Designing a minibinder against FAD synthase

How does a small protein grip a surface that mixes greasy side chains, charges and exposed loop backbone? Burying hydrocarbon is favorable, but each polar group that gives up its water needs a new partner. That was the problem posed by this site on FAD synthase from a Candidatus Woesearchaeota archaeon.

The target sequence was: MRSVMVFGTFDPLHEGHRFLFREAKKHGDSLTVVVARDKNVLRVKGNEPAHKEQDRLRHVRAEPHVDRAVLGHIDDVYRILEETRPAVICLGYDQRAFTDTLEAELARRSITATVIRLPAYRPETYKSSLIKKSNSFSTA

The starting binder, a helical protein of 63 residues, was: SFDPGLAFLFFIDDFPLIPEELREAVERIAREARSSEEFRESMRRLFREHGYSERFREIFGRR

Backbone model:
Amino acid sequence: MRSVMVFGTFDPLHEGHRFLFREAKKHGDSLTVVVARDKNVLRVKGNEPAHKEQDRLRHVRAEPHVDRAVLGHIDDVYRILEETRPAVICLGYDQRAFTDTLEAELARRSITATVIRLPAYRPETYKSSLIKKSNSFSTA
Amino acid sequence: SFDPGLAFLFFIDDFPLIPEELREAVERIAREARSSEEFRESMRRLFREHGYSERFREIFGRR
């Protein structure tokens, strides 16, 4: 079984997240989503999330492409990678700085995982593409 | 200690809201910030100076 992992806050879920899950699932047989802890969101954003971590976890678990959803760790966010050792880690297209930092940490921890950057989700561009695709039947 | 590079693992859901023209600057701020307060202040300034204060508030909330 080829496991895929993604991370996020998901506060709340929206179409960009659902696109992320669909694209990530293409890279393996099982998708695990790691949900950020309330304390880590507060640390990074300066505000508590609108939804508690247990609610965010429940919402992510309910998504169609999500095979497993877990809470991340507070003190060492990379520890979940050591515990689960996914085959693939998917990141957003525009997260090049995260790619370098993540790969260095994977090497330091002797974790063998392929890091893949997913296509960018752009609501305006994505909607236009869907409209054009739908209209192709009308003009043929 | 704070690891700003790691923060983006948990901000992946906010990246589509970041204007394309700012994305390189956002990545630089994330690498260089030494605390969460410095990160947020640098982000606020960047967004304000380029006319994106509303986007900043969408990403970080207003409190």

All the structures and binding effects here came from computational prediction, and none from experiment. Each variant was made from the best design so far, which we'll call the parent.

1. The first variant had phenylalanine in place of Leu9, in the binder's first helix. The change was predicted to be about neutral for binding. Leucine had rested against the target's Phe7, whereas phenylalanine lay against the target's Ala97 and Phe98 and made a backbone hydrogen bond to its Gln95. The binder shifted, picking up contacts with the target's Thr9, Arg43 and Val44. One arrangement had apparently been traded for another of similar worth, and Leu9 stayed.

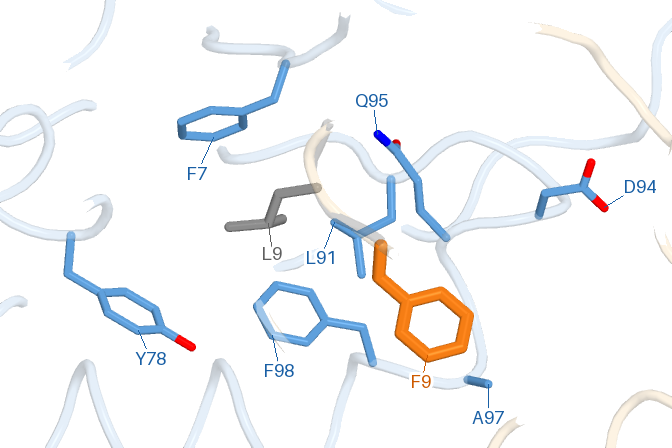
Phenylalanine (orange) in place of Leu9 (gray), with target residues including Phe7, Gln95, Ala97 and Phe98 in blue. In every panel, a dashed line is a polar contact in that particular model; the text counts only contacts that most of the models share.

2. Next came isoleucine in place of Leu6, in the same helix. Predicted affinity stood roughly level with the parent's. Leucine had touched the target's Val77, while isoleucine met its Asn40 and Val44. These side chains are equal in size and differ in branching, so they may have buried comparable amounts of greasy surface. The parent was retained.

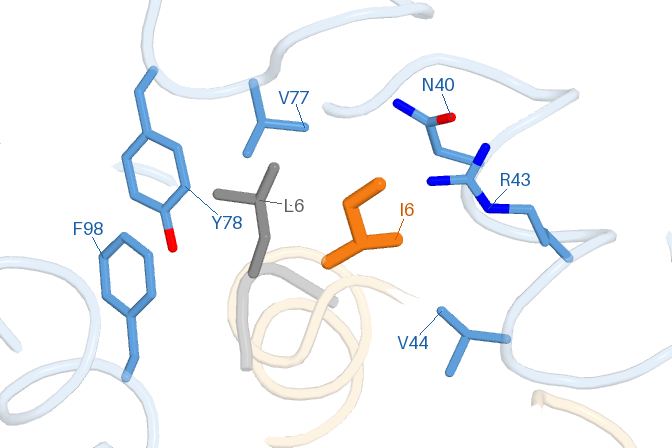
Isoleucine in place of Leu6, with target residues including Asn40, Val44 and Val77.

3. This variant put glutamine in place of Arg63, the binder's C-terminal residue. Set against the parent, it was a stronger predicted binder. Neither side chain held a consistent contact with the target, so the contacts did not explain the gain, although removing a positive charge could have mattered at a distance. Gln63 was carried forward.

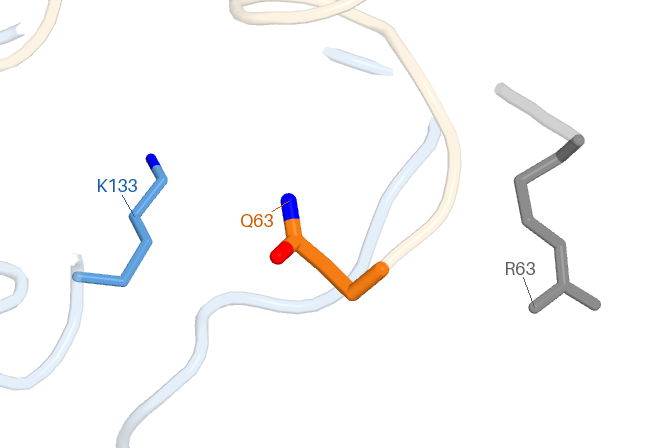
Glutamine in place of Arg63, with the target's Lys133 and the old binder superimposed on the new pose.

4. Two mutations came together here: lysine in place of Asp13 in the first helix, and serine in place of Arg31 in the second. Versus the parent, the pair was expected to bind far worse, and the binder could not be placed reliably. Asp13 had sat against the target's Thr9, hydrogen bonding to its His17 and to the backbone of its Phe10. Arg31 had no regular partner in this parent. A long, positive lysine cannot accept hydrogen bonds as aspartate does, which made it the likelier culprit, but the mutations were not separated. Both were dropped.

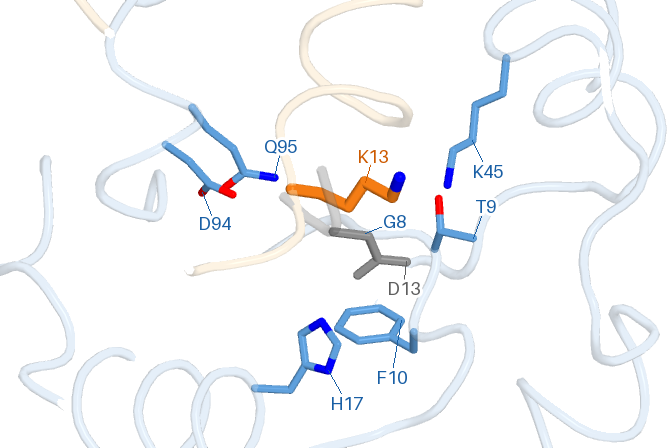
Lysine in place of Asp13, with target residues including Thr9, Phe10 and His17.

5. Another pair put leucine in place of Ile12 in the first helix and glutamate in place of Arg40 in the third. Computed affinity fell far below the parent's, and no dependable bound arrangement emerged. Ile12 had only grazed the target's Phe7, Gly8 and Gln95. Arg40 had hydrogen bonded to the backbone of the target's Arg43 and stretched along its Val44, Lys45 and Gly46. Glutamate cannot donate to a backbone carbonyl as arginine can, a plausible cause of the loss, though leucine may have contributed. Neither was kept.

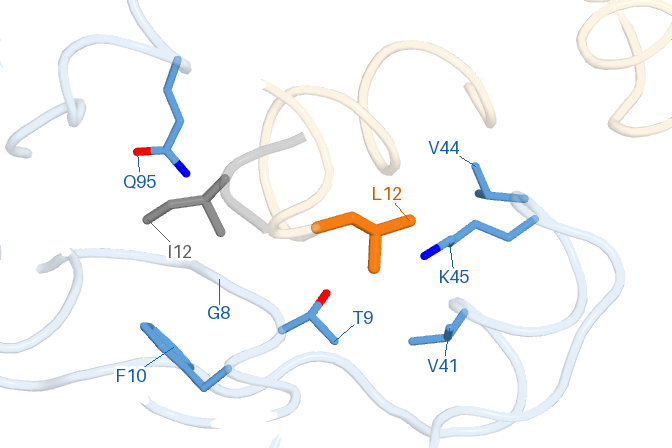
Leucine in place of Ile12, overlaid on the parent's pose, with target residues including Gly8, Thr9 and Gln95.

6. The next variant combined tyrosine in place of Phe15 in the first helix with proline in place of Ser36 in the third. The change was predicted to help binding greatly. Phe15 had leaned on the target's Asp94, whereas tyrosine lay against its Arg96 and Ala97. Proline gave up serine's hydrogen bond to the backbone of the target's Arg43 and merely brushed that residue. The binder also moved, bringing its Phe2, Phe11 and Arg31 against the target's Val44, Ala97 and Phe98, respectively. Tyrosine's hydroxyl may have suited this polar loop, and proline may have steadied the start of its helix, but neither could be credited alone. This became the parent.

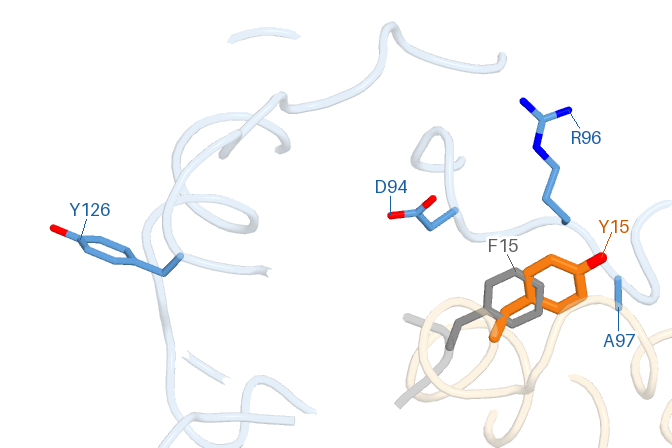
Tyrosine in place of Phe15, with the target's Asp94, Arg96, Ala97 and Tyr126.

7. Then came leucine in place of Phe8, in the first helix. Compared with the parent, this variant was modelled as a weaker binder. The ring had nestled among the target's Phe7, Tyr78 and Leu91. Leucine kept Tyr78 and reached Phe98, but left the other two. As the binder shifted, it also lost the salt bridge from its Asp3 to the target's Arg43. A broad aromatic ring probably filled this hydrophobic patch better, and Phe8 stayed.

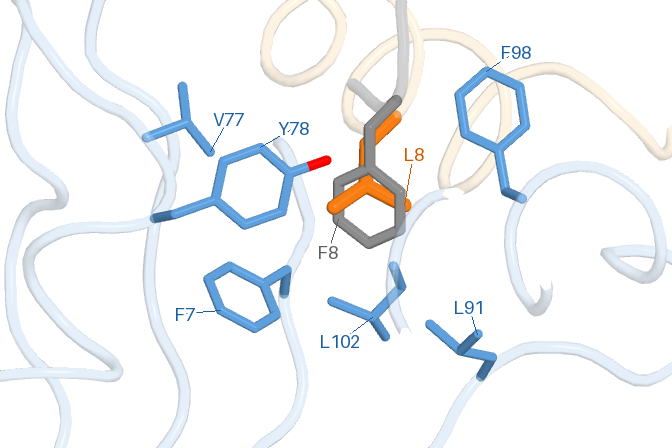
Leucine in place of Phe8, with target residues including Phe7, Tyr78, Leu91 and Phe98.

8. In the second helix, valine went in place of Arg31. Versus the parent, it was predicted to bind far worse. Arginine had been lying against the target's Phe98, while valine found no lasting partner. Contacts from the binder's Phe2, Phe11 and Ile12 disappeared too, despite new ones from Pro4 and Tyr15. Arginine's reach and flat, positive tip suit an aromatic ring, and short, branched valine is less comfortable in a helix, so either effect could have mattered. Arg31 was retained.

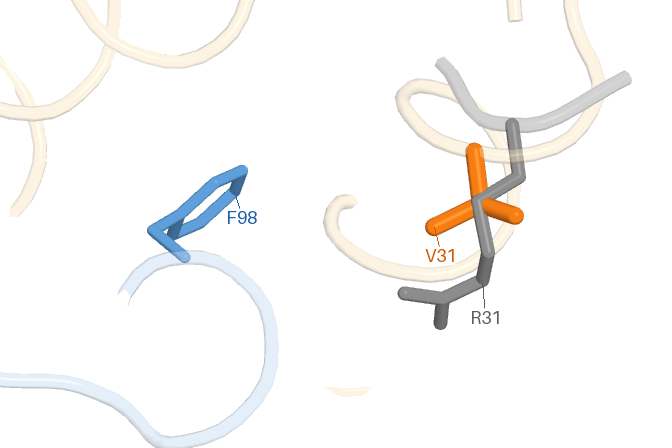
Valine in place of Arg31, with the target's Phe98.

9. This variant had leucine in place of the binder's Phe10 in the first helix and tyrosine in place of Ile59 in the fourth. The change hurt predicted binding badly. Phe10 had pressed against the target's Val44, but leucine only skimmed its Thr9, Ala36 and Asn40. Tyrosine lost the backbone hydrogen bond that Ile59 had made to the target's Lys45, and the binder shifted. Loosening two holds on neighboring target residues may have been the trouble, though their shares were unknown. Both mutations were discarded.

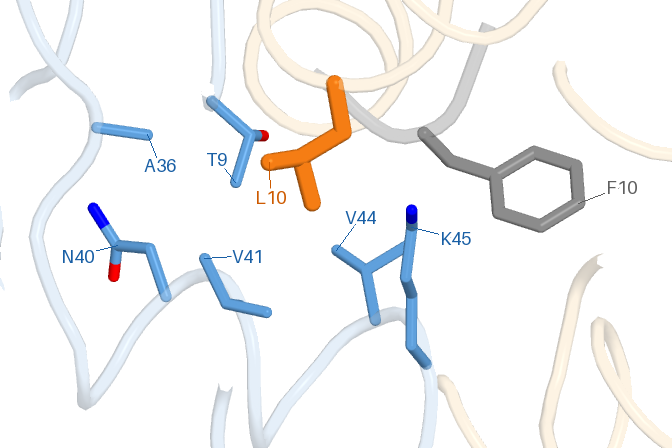
Leucine in place of the binder's Phe10, with target residues including Thr9, Ala36, Asn40 and Val44.

10. Next were alanine in place of Gly5 in the first helix and aspartate in place of Gln63 in the tail. Modelled affinity stood far below the parent's. Alanine turned glycine's glancing contact with the target's Val77 and Tyr78 into firmer packing, but the binder's Phe2 and Leu9 lost contacts elsewhere. Aspartate gave up glutamine's light touch on the target's Lys45, Gly46 and Asn47. The added methyl group may have acted as a wedge, or the new charge may have been unwelcome. The parent was unchanged.

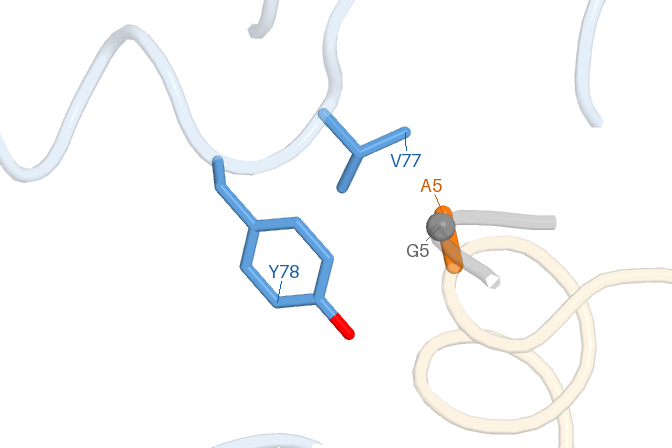
Alanine in place of Gly5, with the target's Val77 and Tyr78.

11. Back in the first helix, asparagine went in place of Asp14. Set against the parent, this variant was expected to be a stronger binder. A salt bridge to the target's Lys45 became a hydrogen bond. Meanwhile the binder's Phe8 reached the target's Leu102, and Leu9 left the target's Asn40. Why might losing a salt bridge help? A neutral amide is cheaper to take out of water than a carboxylate, and that saving may have outweighed the lost attraction. Asn14 was carried forward.

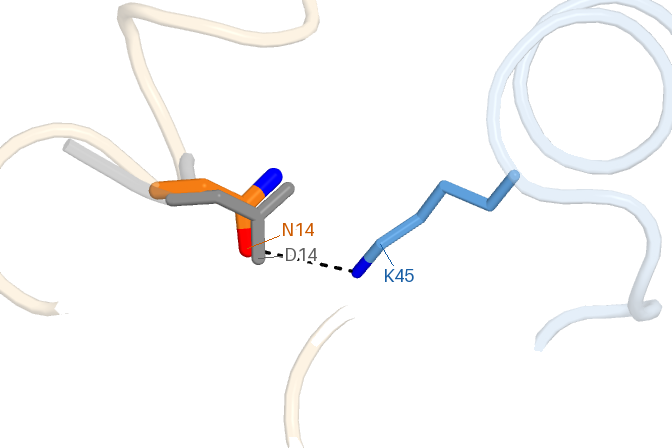
Asparagine in place of Asp14, with the target's Lys45.

12. The same helix then received glycine in place of Ala7. Versus the parent, it was computed to bind worse. Alanine's methyl group had rested on the target's Phe98, which glycine hardly reached. New hydrogen bonds from the binder's tail to the target's Lys45 and Asn47 evidently did not compensate. Glycine probably cost both packing and helix stability, and Ala7 stayed.

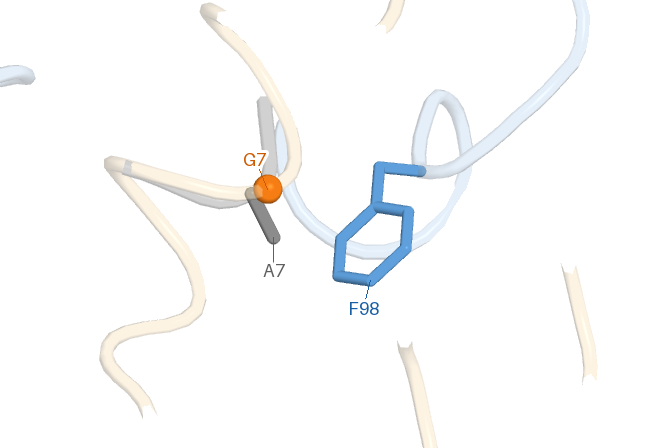
Glycine in place of Ala7, with the target's Phe98.

13. One residue earlier, phenylalanine went in place of Leu6. The change was predicted to hurt binding severely. Leucine in this parent had touched the target's Asn40, Arg43 and Val44, and the ring kept only the latter two. The binder shifted, with Phe2, Phe8 and Phe11 losing contacts while Leu9 gained some. Since isoleucine had been tolerated in an earlier parent, the ring's bulk was the likely problem. Leu6 was retained.

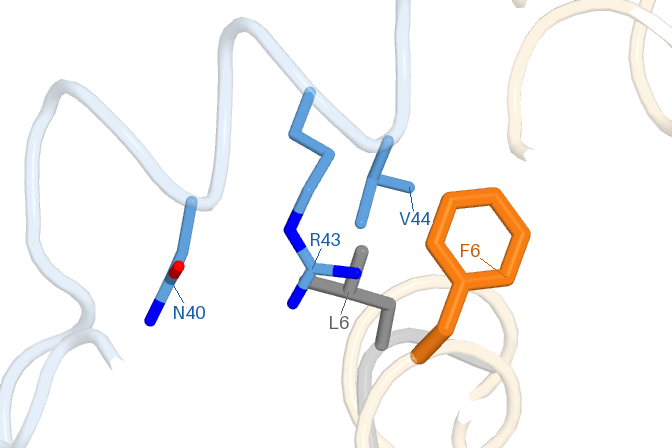
Phenylalanine in place of Leu6, with the target's Asn40, Arg43 and Val44.

14. Serine in place of the binder's Phe10 followed, again in the first helix. Predicted affinity lay far below the parent's. The ring had covered the target's Val44, and with serine the binder's position was too uncertain to assign contacts. A small, polar side chain presumably could not replace that hydrophobic surface, and the mutation was dropped.

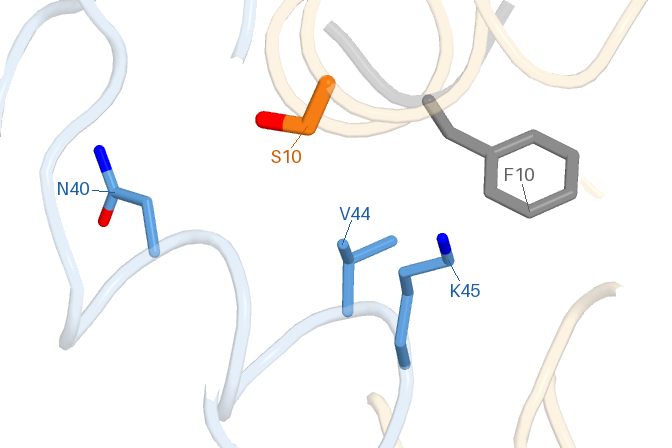
Serine in place of the binder's Phe10, overlaid on the parent's pose, with the target's Asn40, Val44 and Lys45.

15. Another variant had methionine in place of the same Phe10. Set against the parent, it was a far weaker predicted binder. Methionine left the target's Val44 and only grazed its Thr9. The binder moved, and its Ala7, Phe11 and Asn14 lost contacts. Together with serine, and less directly the paired leucine mutation, this suggested that the position needed the ring's size and shape as well as its greasiness. Phe10 stayed.

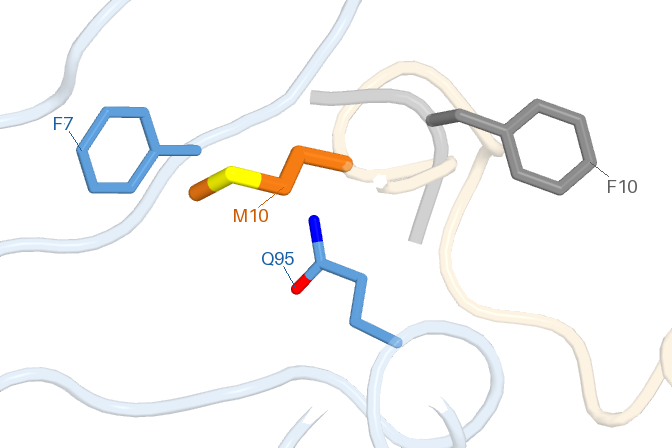
Methionine in place of the binder's Phe10, with the target's Phe7 and Gln95 and the old binder superimposed on the new pose.

16. This variant paired serine in place of Pro16 in the first helix with alanine in place of Val26 in the second. Versus the parent, it was predicted to bind better. Serine sat against the target's Asp94 as proline had, and neither residue at position 26 consistently touched the target. Elsewhere, the binder's Phe10 gained contact with the target's Lys45, Asn14 lost its hydrogen bond to that lysine, and the tail formed hydrogen bonds to the target's Lys45 and Asn47. The mutations may have let the helices settle differently, but their own contacts did not explain the gain. Both were kept.

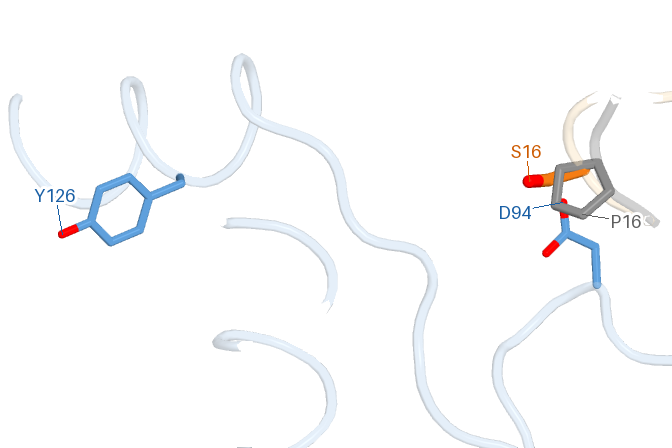
Serine in place of Pro16, with the target's Asp94 and Tyr126.

That last variant was the best overall, with a confidently modelled interface and far stronger predicted binding than the starting design. It carried tyrosine in place of Phe15, proline in place of Ser36, glutamine in place of Arg63, asparagine in place of Asp14, serine in place of Pro16 and alanine in place of Val26.

Its sequence was: SFDPGLAFLFFIDNYSLIPEELREAAERIAREARSPEEFRESMRRLFREHGYSERFREIFGRQ

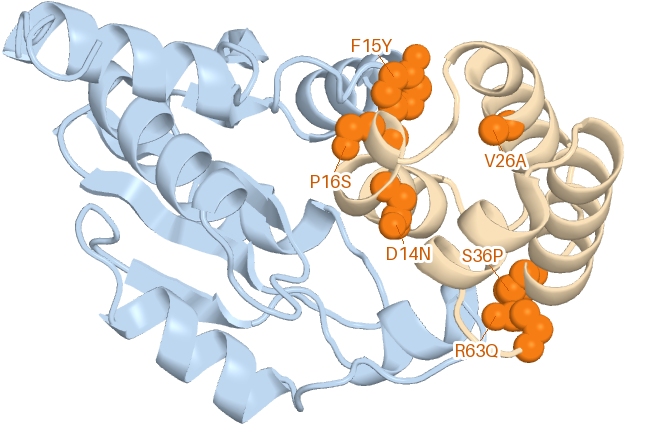
The final complex, with the target in pale blue, the binder in pale orange and side chains that differ from the start as orange spheres.

So what did this target want? The predictions favored a largely hydrophobic first helix with closely matched side chains. That meant an aromatic ring at position 8 for the target's Phe7, Tyr78, Leu91 and Leu102, and another at position 10 for its Val44 and Lys45. It also meant a leucine-sized residue at 6 and alanine at 7, which joined the binder's Phe11 against the target's Phe98.

Around that core, the predictions favored neutral asparagine at 14 and arginine at 31, which ended up against the target's Phe98 and in a salt bridge with its Asp100. On the weaker evidence of paired mutations, they favored Tyr15 with Pro36, Ser16 with Ala26, and keeping Asp13 and Arg40 as partners for the target's backbone. They argued against reversing those two charges, shrinking positions 7, 8, 10 or 31, and putting a bulky ring at position 6.